A surface that mixes acidic, basic and oily side chains poses an awkward problem: a binder has to cover the hydrophobic parts without stranding a charge or bringing like charges together. The site here was such a surface, on a PadR N-terminal domain-containing transcription regulator from Clostridia, and the binder was a nanobody. All structures and outcomes described here were predicted by a model, and none was measured.

Target sequence: MMKKGIVTKYKINRLDYLILITLDRLNMTDCYRSMTITEIMSENEYALGVRTNVYKRIKKLIELGYIKKGVIDNHADTFYITEVGKKII

Starting nanobody: QVQLVESGGGLVQPGGSLRLSCVASGFTISKFSMNWFRQAPGKEREFVAGVLKFGSRTYYADSVKGRFTVSRDDAKNTVYLQMNSLKPEDTGVYYCKRPLTLFSEELWGQGTQVTVSS

Predicted structure:
Amino acid sequence: MMKKGIVTKYKINRLDYLILITLDRLNMTDCYRSMTITEIMSENEYALGVRTNVYKRIKKLIELGYIKKGVIDNHADTFYITEVGKKII
Amino acid sequence: QVQLVESGGGLVQPGGSLRLSCVASGFTISKFSMNWFRQAPGKEREFVAGVLKFGSRTYYADSVKGRFTVSRDDAKNTVYLQMNSLKPEDTGVYYCKRPLTLFSEELWGQGTQVTVSS
């Protein structure tokens, strides 16, 4: 990790990477082009593991600025990848 | 062999409408989200619209929102793009795409030309 004069780059795990790739490959790139957790999991044939872990990683990716919340879809939060998130995949 | 074949393009006046079709063969679209892209001469391919699997959730590029409607008919193994209120800037080759997944390679169709000109 480098700290002097640049933003510290946090290590993302395999699940983080798969979430980001899913959003990027489907062009989920702004608040109107965004996916719910159920949709992200379905796109991966539910191979991402349990929903609570996926949610935990999404919260971390939001803290890092790699994902943002989009518009609510039928009472569910949605998520999209940011330009910063695209650069790390 | 797997393939996507687009049709329905043509020459149309500004304000007109076209309906594009994308027929899949060699696989069933029911398990895939599907996208439309377009490419104007001398420009990069750009995202136009998408429809998620298992439902009818659709999403659009800002430039076409409110004018274009993407839909799917899984029984016919076909994706549609209804294009209304067409503008000259909509001119280009329109491609159907099956996005890359953990389990399948991405797949592009051959494209269909749409020309909006007076």

Residues are numbered sequentially along each chain, not by an antibody scheme. In the starting model, the nanobody's CDR2 met the target's acidic Glu39, Glu45 and Asp73 and its hydrophobic Met28. Ser33 in CDR1 hydrogen-bonded to target Glu43, and framework Phe47 rested against target Asn27 and Arg33. CDR3 touched the target's Arg25, Leu26, Asn44 and Glu45. Each variant was made from the baseline, meaning the best design so far, and compared with it. Edits always refer to the nanobody.

The first variant combined F54L in CDR2 with L100T in CDR3, and its predicted binding was stronger. Phe54 had only grazed target Ser42, whereas Leu54 settled against Thr38, Glu39 and Ser42, suggesting that the smaller, more flexible side chain fitted this helix better. Thr100 stayed against target Arg25, as the leucine had. Neither edit was tested alone, so the credit could not be divided. Both entered the baseline.

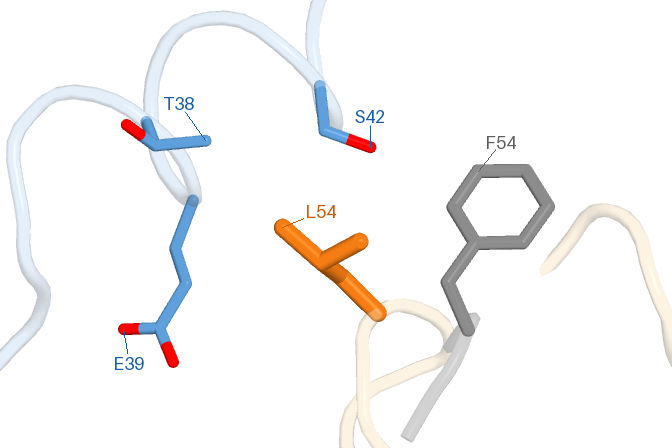
Close-up of F54L beside target Thr38, Glu39 and Ser42, with the old side chain gray, the new one orange and the target's residues blue. The close-ups each come from a single predicted structure, whose polar contacts are dashed; the text follows the consensus of the predictions, so the two can differ.

With Y59F in CDR2, computed binding went down. Tyr59 had donated a hydrogen bond to the backbone of target Leu26 while lying against Met28 and Arg33. Phenylalanine kept the ring contacts but lacked the hydroxyl for that bond. Nanobody Leu102 picked up target Leu18, but Leu52 lost Met28, and Leu54 lost Thr38 and Glu39. The hydroxyl may therefore have helped to position the whole of CDR2.

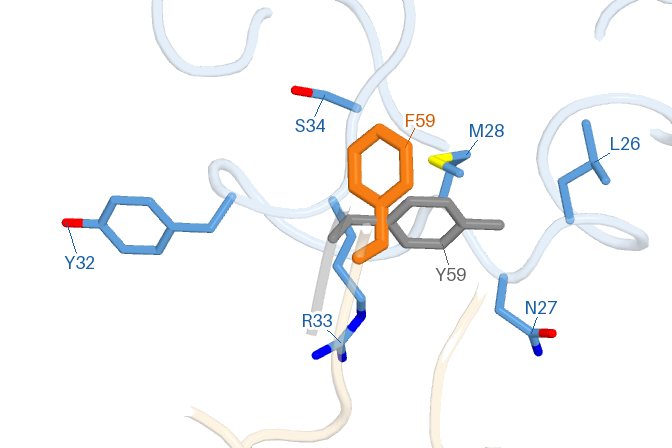
Close-up of Y59F with target Leu26, Met28, Arg33 and their neighbors.

The CDR3 pair P99I and T100P underperformed in silico. Ile99 kept the proline's contact with target Leu26 and also reached Arg25, while Pro100 touched Arg25 as threonine had. These contacts did not explain the decline. Shifting a proline by one position changes which backbone angles are restrained, which may have suited the loop poorly.

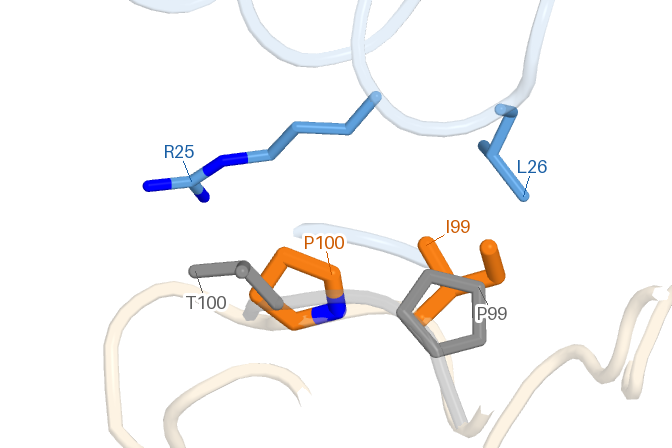
Close-up of P99I and T100P with target Arg25 and Leu26.

L52N, in CDR2, had a large negative predicted effect. Leu52 had lain against target Met28 and Glu39, and with asparagine the model could no longer place the nanobody reliably. Asparagine is close to leucine in size but polar, so it was probably a poor partner for the methionine.

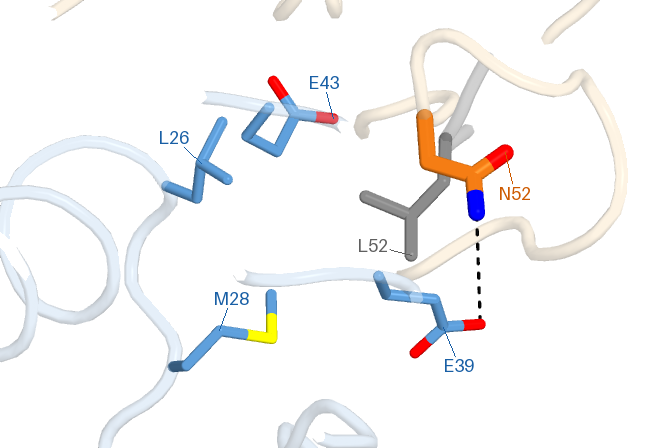
Close-up of L52N with target Leu26, Met28, Glu39 and Glu43.

Predicted binding was far weaker with L52R at the same position. An arginine might in principle have paired with target Glu39, but no dependable binding arrangement emerged. A long, charged side chain apparently could not stand in for the leucine's compact hydrophobic contact with Met28, even with acids nearby.

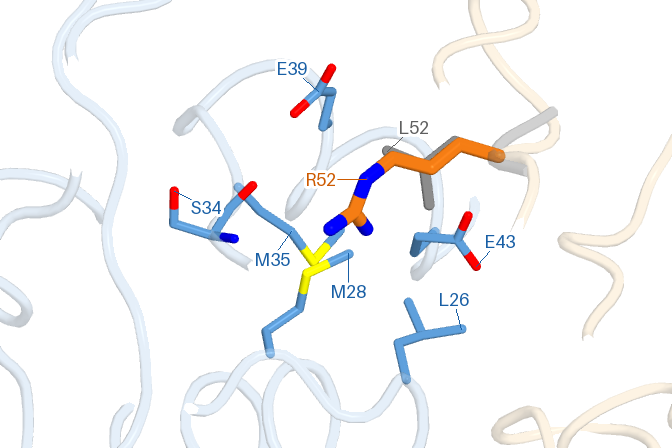
Close-up of L52R, laid onto the earlier design's pose, with target residues including Met28, Glu39 and Glu43.

The CDR1 edit S33D was computed to be highly unfavorable. The nanobody's Ser33 had hydrogen-bonded to target Glu43, and the variant's position on the target was uncertain. Aspartate would have replaced a hydrogen-bond donor with a negative charge facing another carboxylate, a likely source of repulsion.

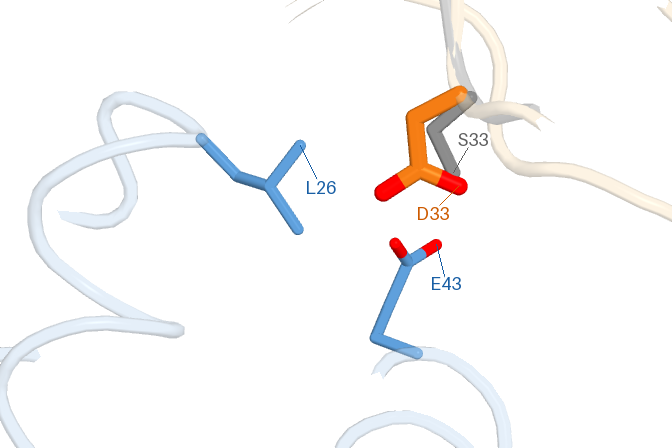
Close-up of S33D, laid onto the earlier design's pose, with target Leu26 and Glu43.

Combining L52F with the CDR3 edit L102V sent computed binding sharply down. Phe52 kept target Met28 and Glu39 and added Met35, while Val102 touched Asn44 as leucine had. The only loss was nanobody Lys53's contact with Glu43, which hardly explained so large a drop. The ring may have been too bulky, though the valine could also have contributed.

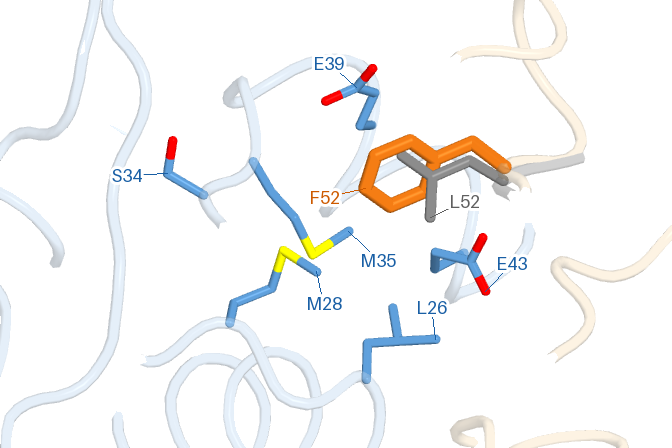
Close-up of L52F with target residues including Met28, Met35 and Glu39.

L52I, a swap between isomers, underperformed badly in silico. Ile52 still met target Met28 and Glu39, although nanobody Leu54 lost Glu39. That small change did not account for the size of the effect. Isoleucine branches nearer the backbone than leucine does, so the position seemed to depend on shape as well as hydrophobicity.

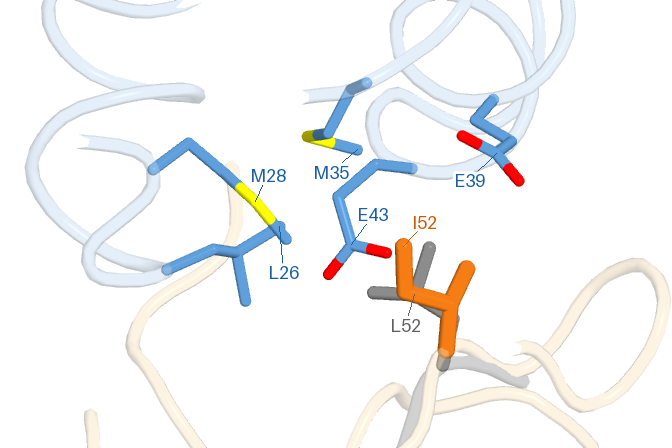
Close-up of L52I with target residues including Met28, Met35 and Glu39.

With S104P in CDR3, computed binding went up. Ser104 had made no lasting contact with the target, whereas the backbone of Pro104 accepted a hydrogen bond from target Arg25. Nanobody Thr101 gained contacts with Ile21 and Arg25, and Tyr59 with Leu26, while Phe103 left Glu45. Proline restricts the backbone, and it plausibly held the loop in a shape that presented carbonyl oxygens to the arginine. The baseline now carried F54L, L100T and S104P.

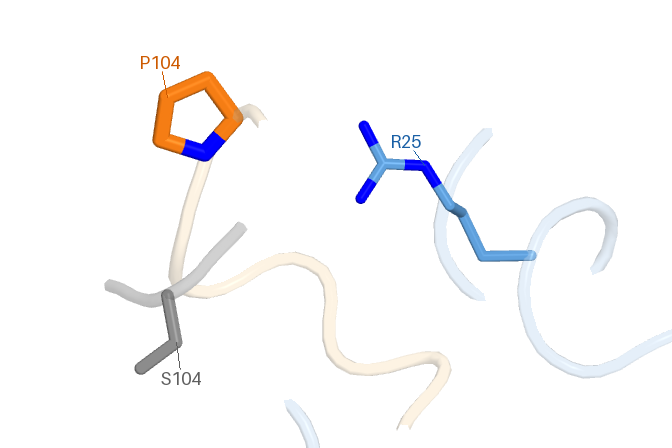
Close-up of S104P with target Arg25, the old binder laid onto the new pose.

The predicted effect of T101I with F103S, both in CDR3, was negative. In the new baseline, Thr101 lay against target Ile21 and Arg25 and hydrogen-bonded to Asn44; Ile101 gave these up and touched Thr22 instead. Ser103 retained the phenylalanine's backbone hydrogen bond to Arg25. However, nanobody Leu102 lost Asn44 and Glu45, and Pro104 lost its bond to Arg25. Either edit could have disturbed the loop.

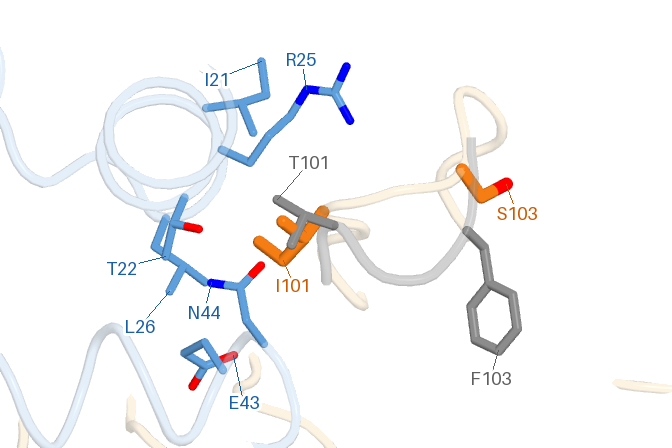
Close-up of T101I and F103S with target residues including Ile21, Thr22, Arg25 and Asn44.

T100R made predicted binding much weaker. The backbone of Thr100 had hydrogen-bonded to target Arg25, whereas Arg100 lacked that bond and pressed its own positive charge close to Arg25. Nanobody Pro104 lost its bond to Arg25, Thr101 lost Ile21, and Lys53 lost its salt bridge with Glu45. A new hydrogen bond from Thr101 to the Glu43 backbone and added contact between Arg57 and Glu39 did not compensate. Charge repulsion was a likely contributor.

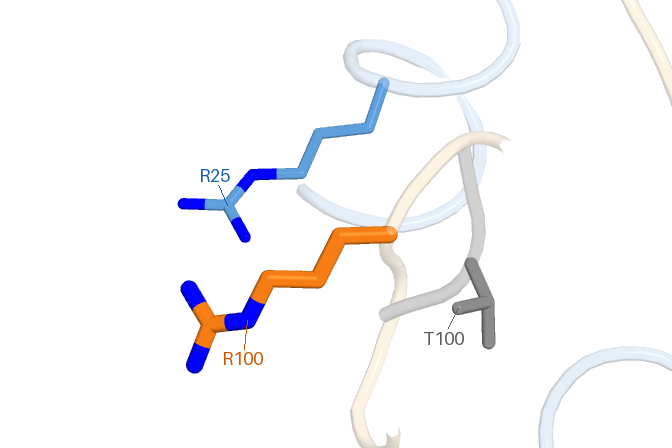
Close-up of T100R with target Arg25.

Back in CDR1, S33K was computed to be strongly unfavorable. Lysine offered a charge complementary to target Glu43, the serine's partner, yet the model found no convincing complex. Since both an acid and a base had fared badly here, the position probably had room only for something small and neutral.

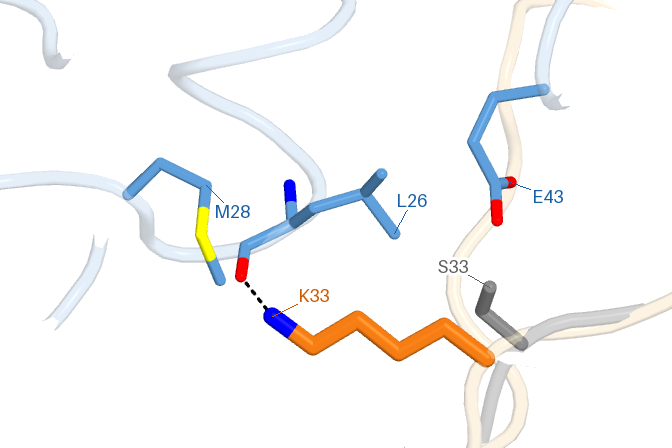
Close-up of S33K with target Leu26, Met28 and Glu43.

Computed binding fell steeply when R57N and Y59I were made together in CDR2. Arg57 had formed salt bridges with target Glu39 and Asp73 and a hydrogen bond to the Ser34 backbone. Tyr59 had bonded to the Leu26 backbone and rested against Leu26, Met28 and Arg33. Asparagine lacks the arginine's charge and reach, and isoleucine lacks the tyrosine's ring and hydroxyl. The variant could not be docked with confidence, and the separate effects of its edits were unresolved.

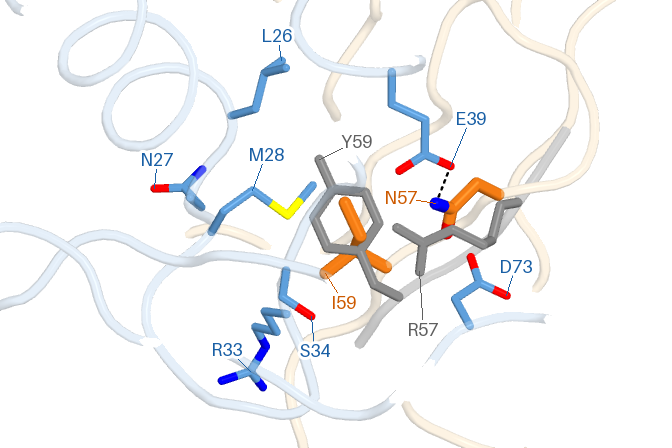
Close-up of R57N and Y59I with target residues including Leu26, Met28, Arg33, Ser34, Glu39 and Asp73.

A variant carrying L52V and L102V greatly underperformed in silico. In the baseline, Leu52 covered target Met28 and Glu39, and Leu102 lay against Asn44 and Glu45. With both shortened, no reliable pose remained. Valine branches early, as isoleucine does, so the result fitted a need for leucine's shape at position 52, although the edit at 102 may have shared the blame.

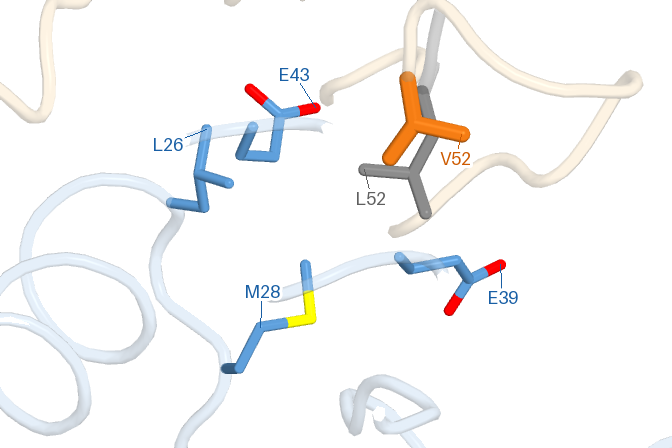
Close-up of L52V with target Leu26, Met28, Glu39 and Glu43.

For R57F alone, the predicted effect was strongly negative. Phenylalanine could reproduce neither the arginine's salt bridges with target Glu39 and Asp73 nor its hydrogen bond to the Ser34 backbone, and the model did not settle on a binding mode. This acidic patch appeared to need a long, positively charged donor, for which bulk was no substitute.

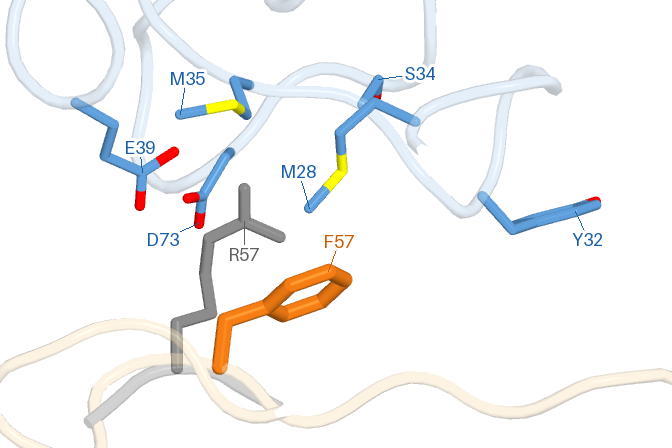
Close-up of R57F with target residues including Ser34, Glu39 and Asp73.

Y59G together with L102I gave far weaker predicted binding. Glycine removed the entire side chain that had engaged target Leu26, Met28 and Arg33, while isoleucine reshaped the contact with Asn44 and Glu45. The resulting complex was too uncertain to interpret. Losing the tyrosine was a plausible cause, given the earlier cost of losing just its hydroxyl, but L102I was not tested separately.

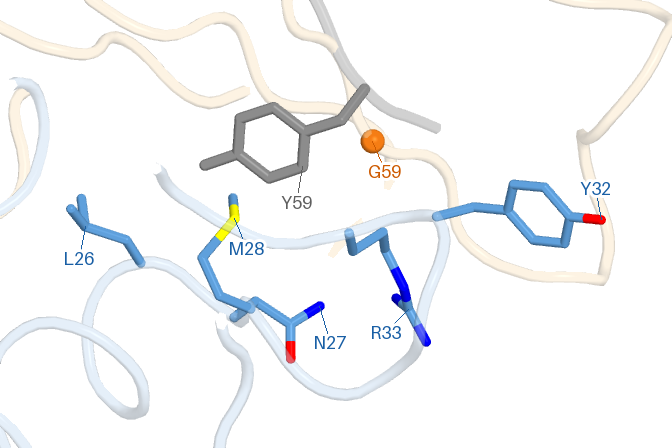
Close-up of Y59G with target residues including Leu26, Met28 and Arg33.

T100Q was computed to be unfavorable. Gln100 preserved the threonine's backbone hydrogen bond to target Arg25, but nanobody Thr101 lost Ile21 and Arg25, and Pro104 lost its bond to Arg25. Even without a charge, a longer side chain here seemed to unsettle the neighboring residues of CDR3.

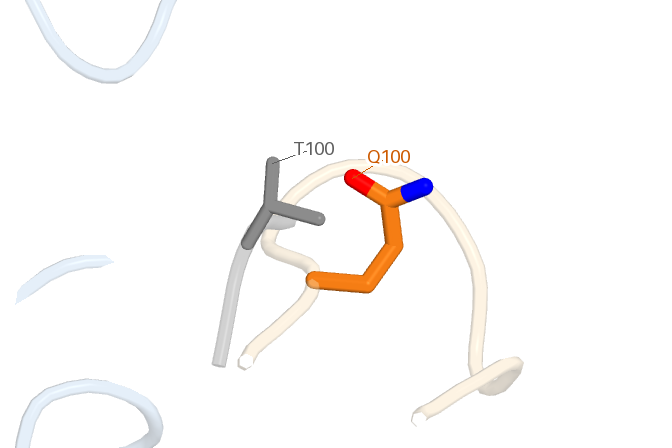
Close-up of T100Q, with no target residue close enough to be drawn.

The best design overall was the baseline carrying F54L, L100T and S104P. Its predicted binding was much stronger than that of the starting nanobody, and its interface was modelled with confidence.

Final nanobody: QVQLVESGGGLVQPGGSLRLSCVASGFTISKFSMNWFRQAPGKEREFVAGVLKLGSRTYYADSVKGRFTVSRDDAKNTVYLQMNSLKPEDTGVYYCKRPTTLFPEELWGQGTQVTVSS

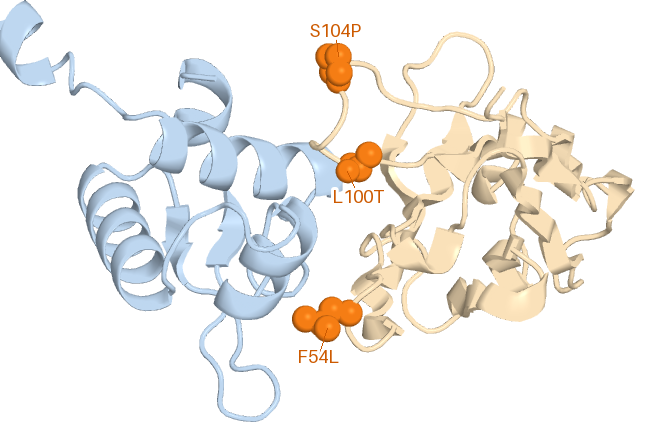
The whole final complex, with the target pale blue, the binder pale orange and the side chains that differ from the start as orange spheres.

Against this target, the predictions favored keeping the core contacts of CDR1 and CDR2. That meant a small, neutral Ser33 donating to target Glu43, and Leu52 fitted against Met28 and Glu39. It also meant Arg57 spanning the acidic Glu39 and Asp73, and Tyr59 with both its ring and its hydroxyl for the Leu26 backbone. Nanobody Lys53 paired with target Glu45, though it was never varied, and Leu54 suited the helix at Thr38 and Glu39, though it was tested only alongside Thr100.

In CDR3, the predictions favored a loop that wrapped target Arg25, with backbone hydrogen bonds from positions 100, 103 and 104 and a salt bridge from nanobody Glu106. The preferred version had a compact threonine at 100, a threonine at 101 reaching target Ile21 and Asn44, and a proline at 104. The predictions disfavored either charge at nanobody position 33, every replacement tried for Leu52, neutral residues at 57, loss of the hydroxyl at 59, and long polar side chains at 100, especially a positive one facing the target's arginine.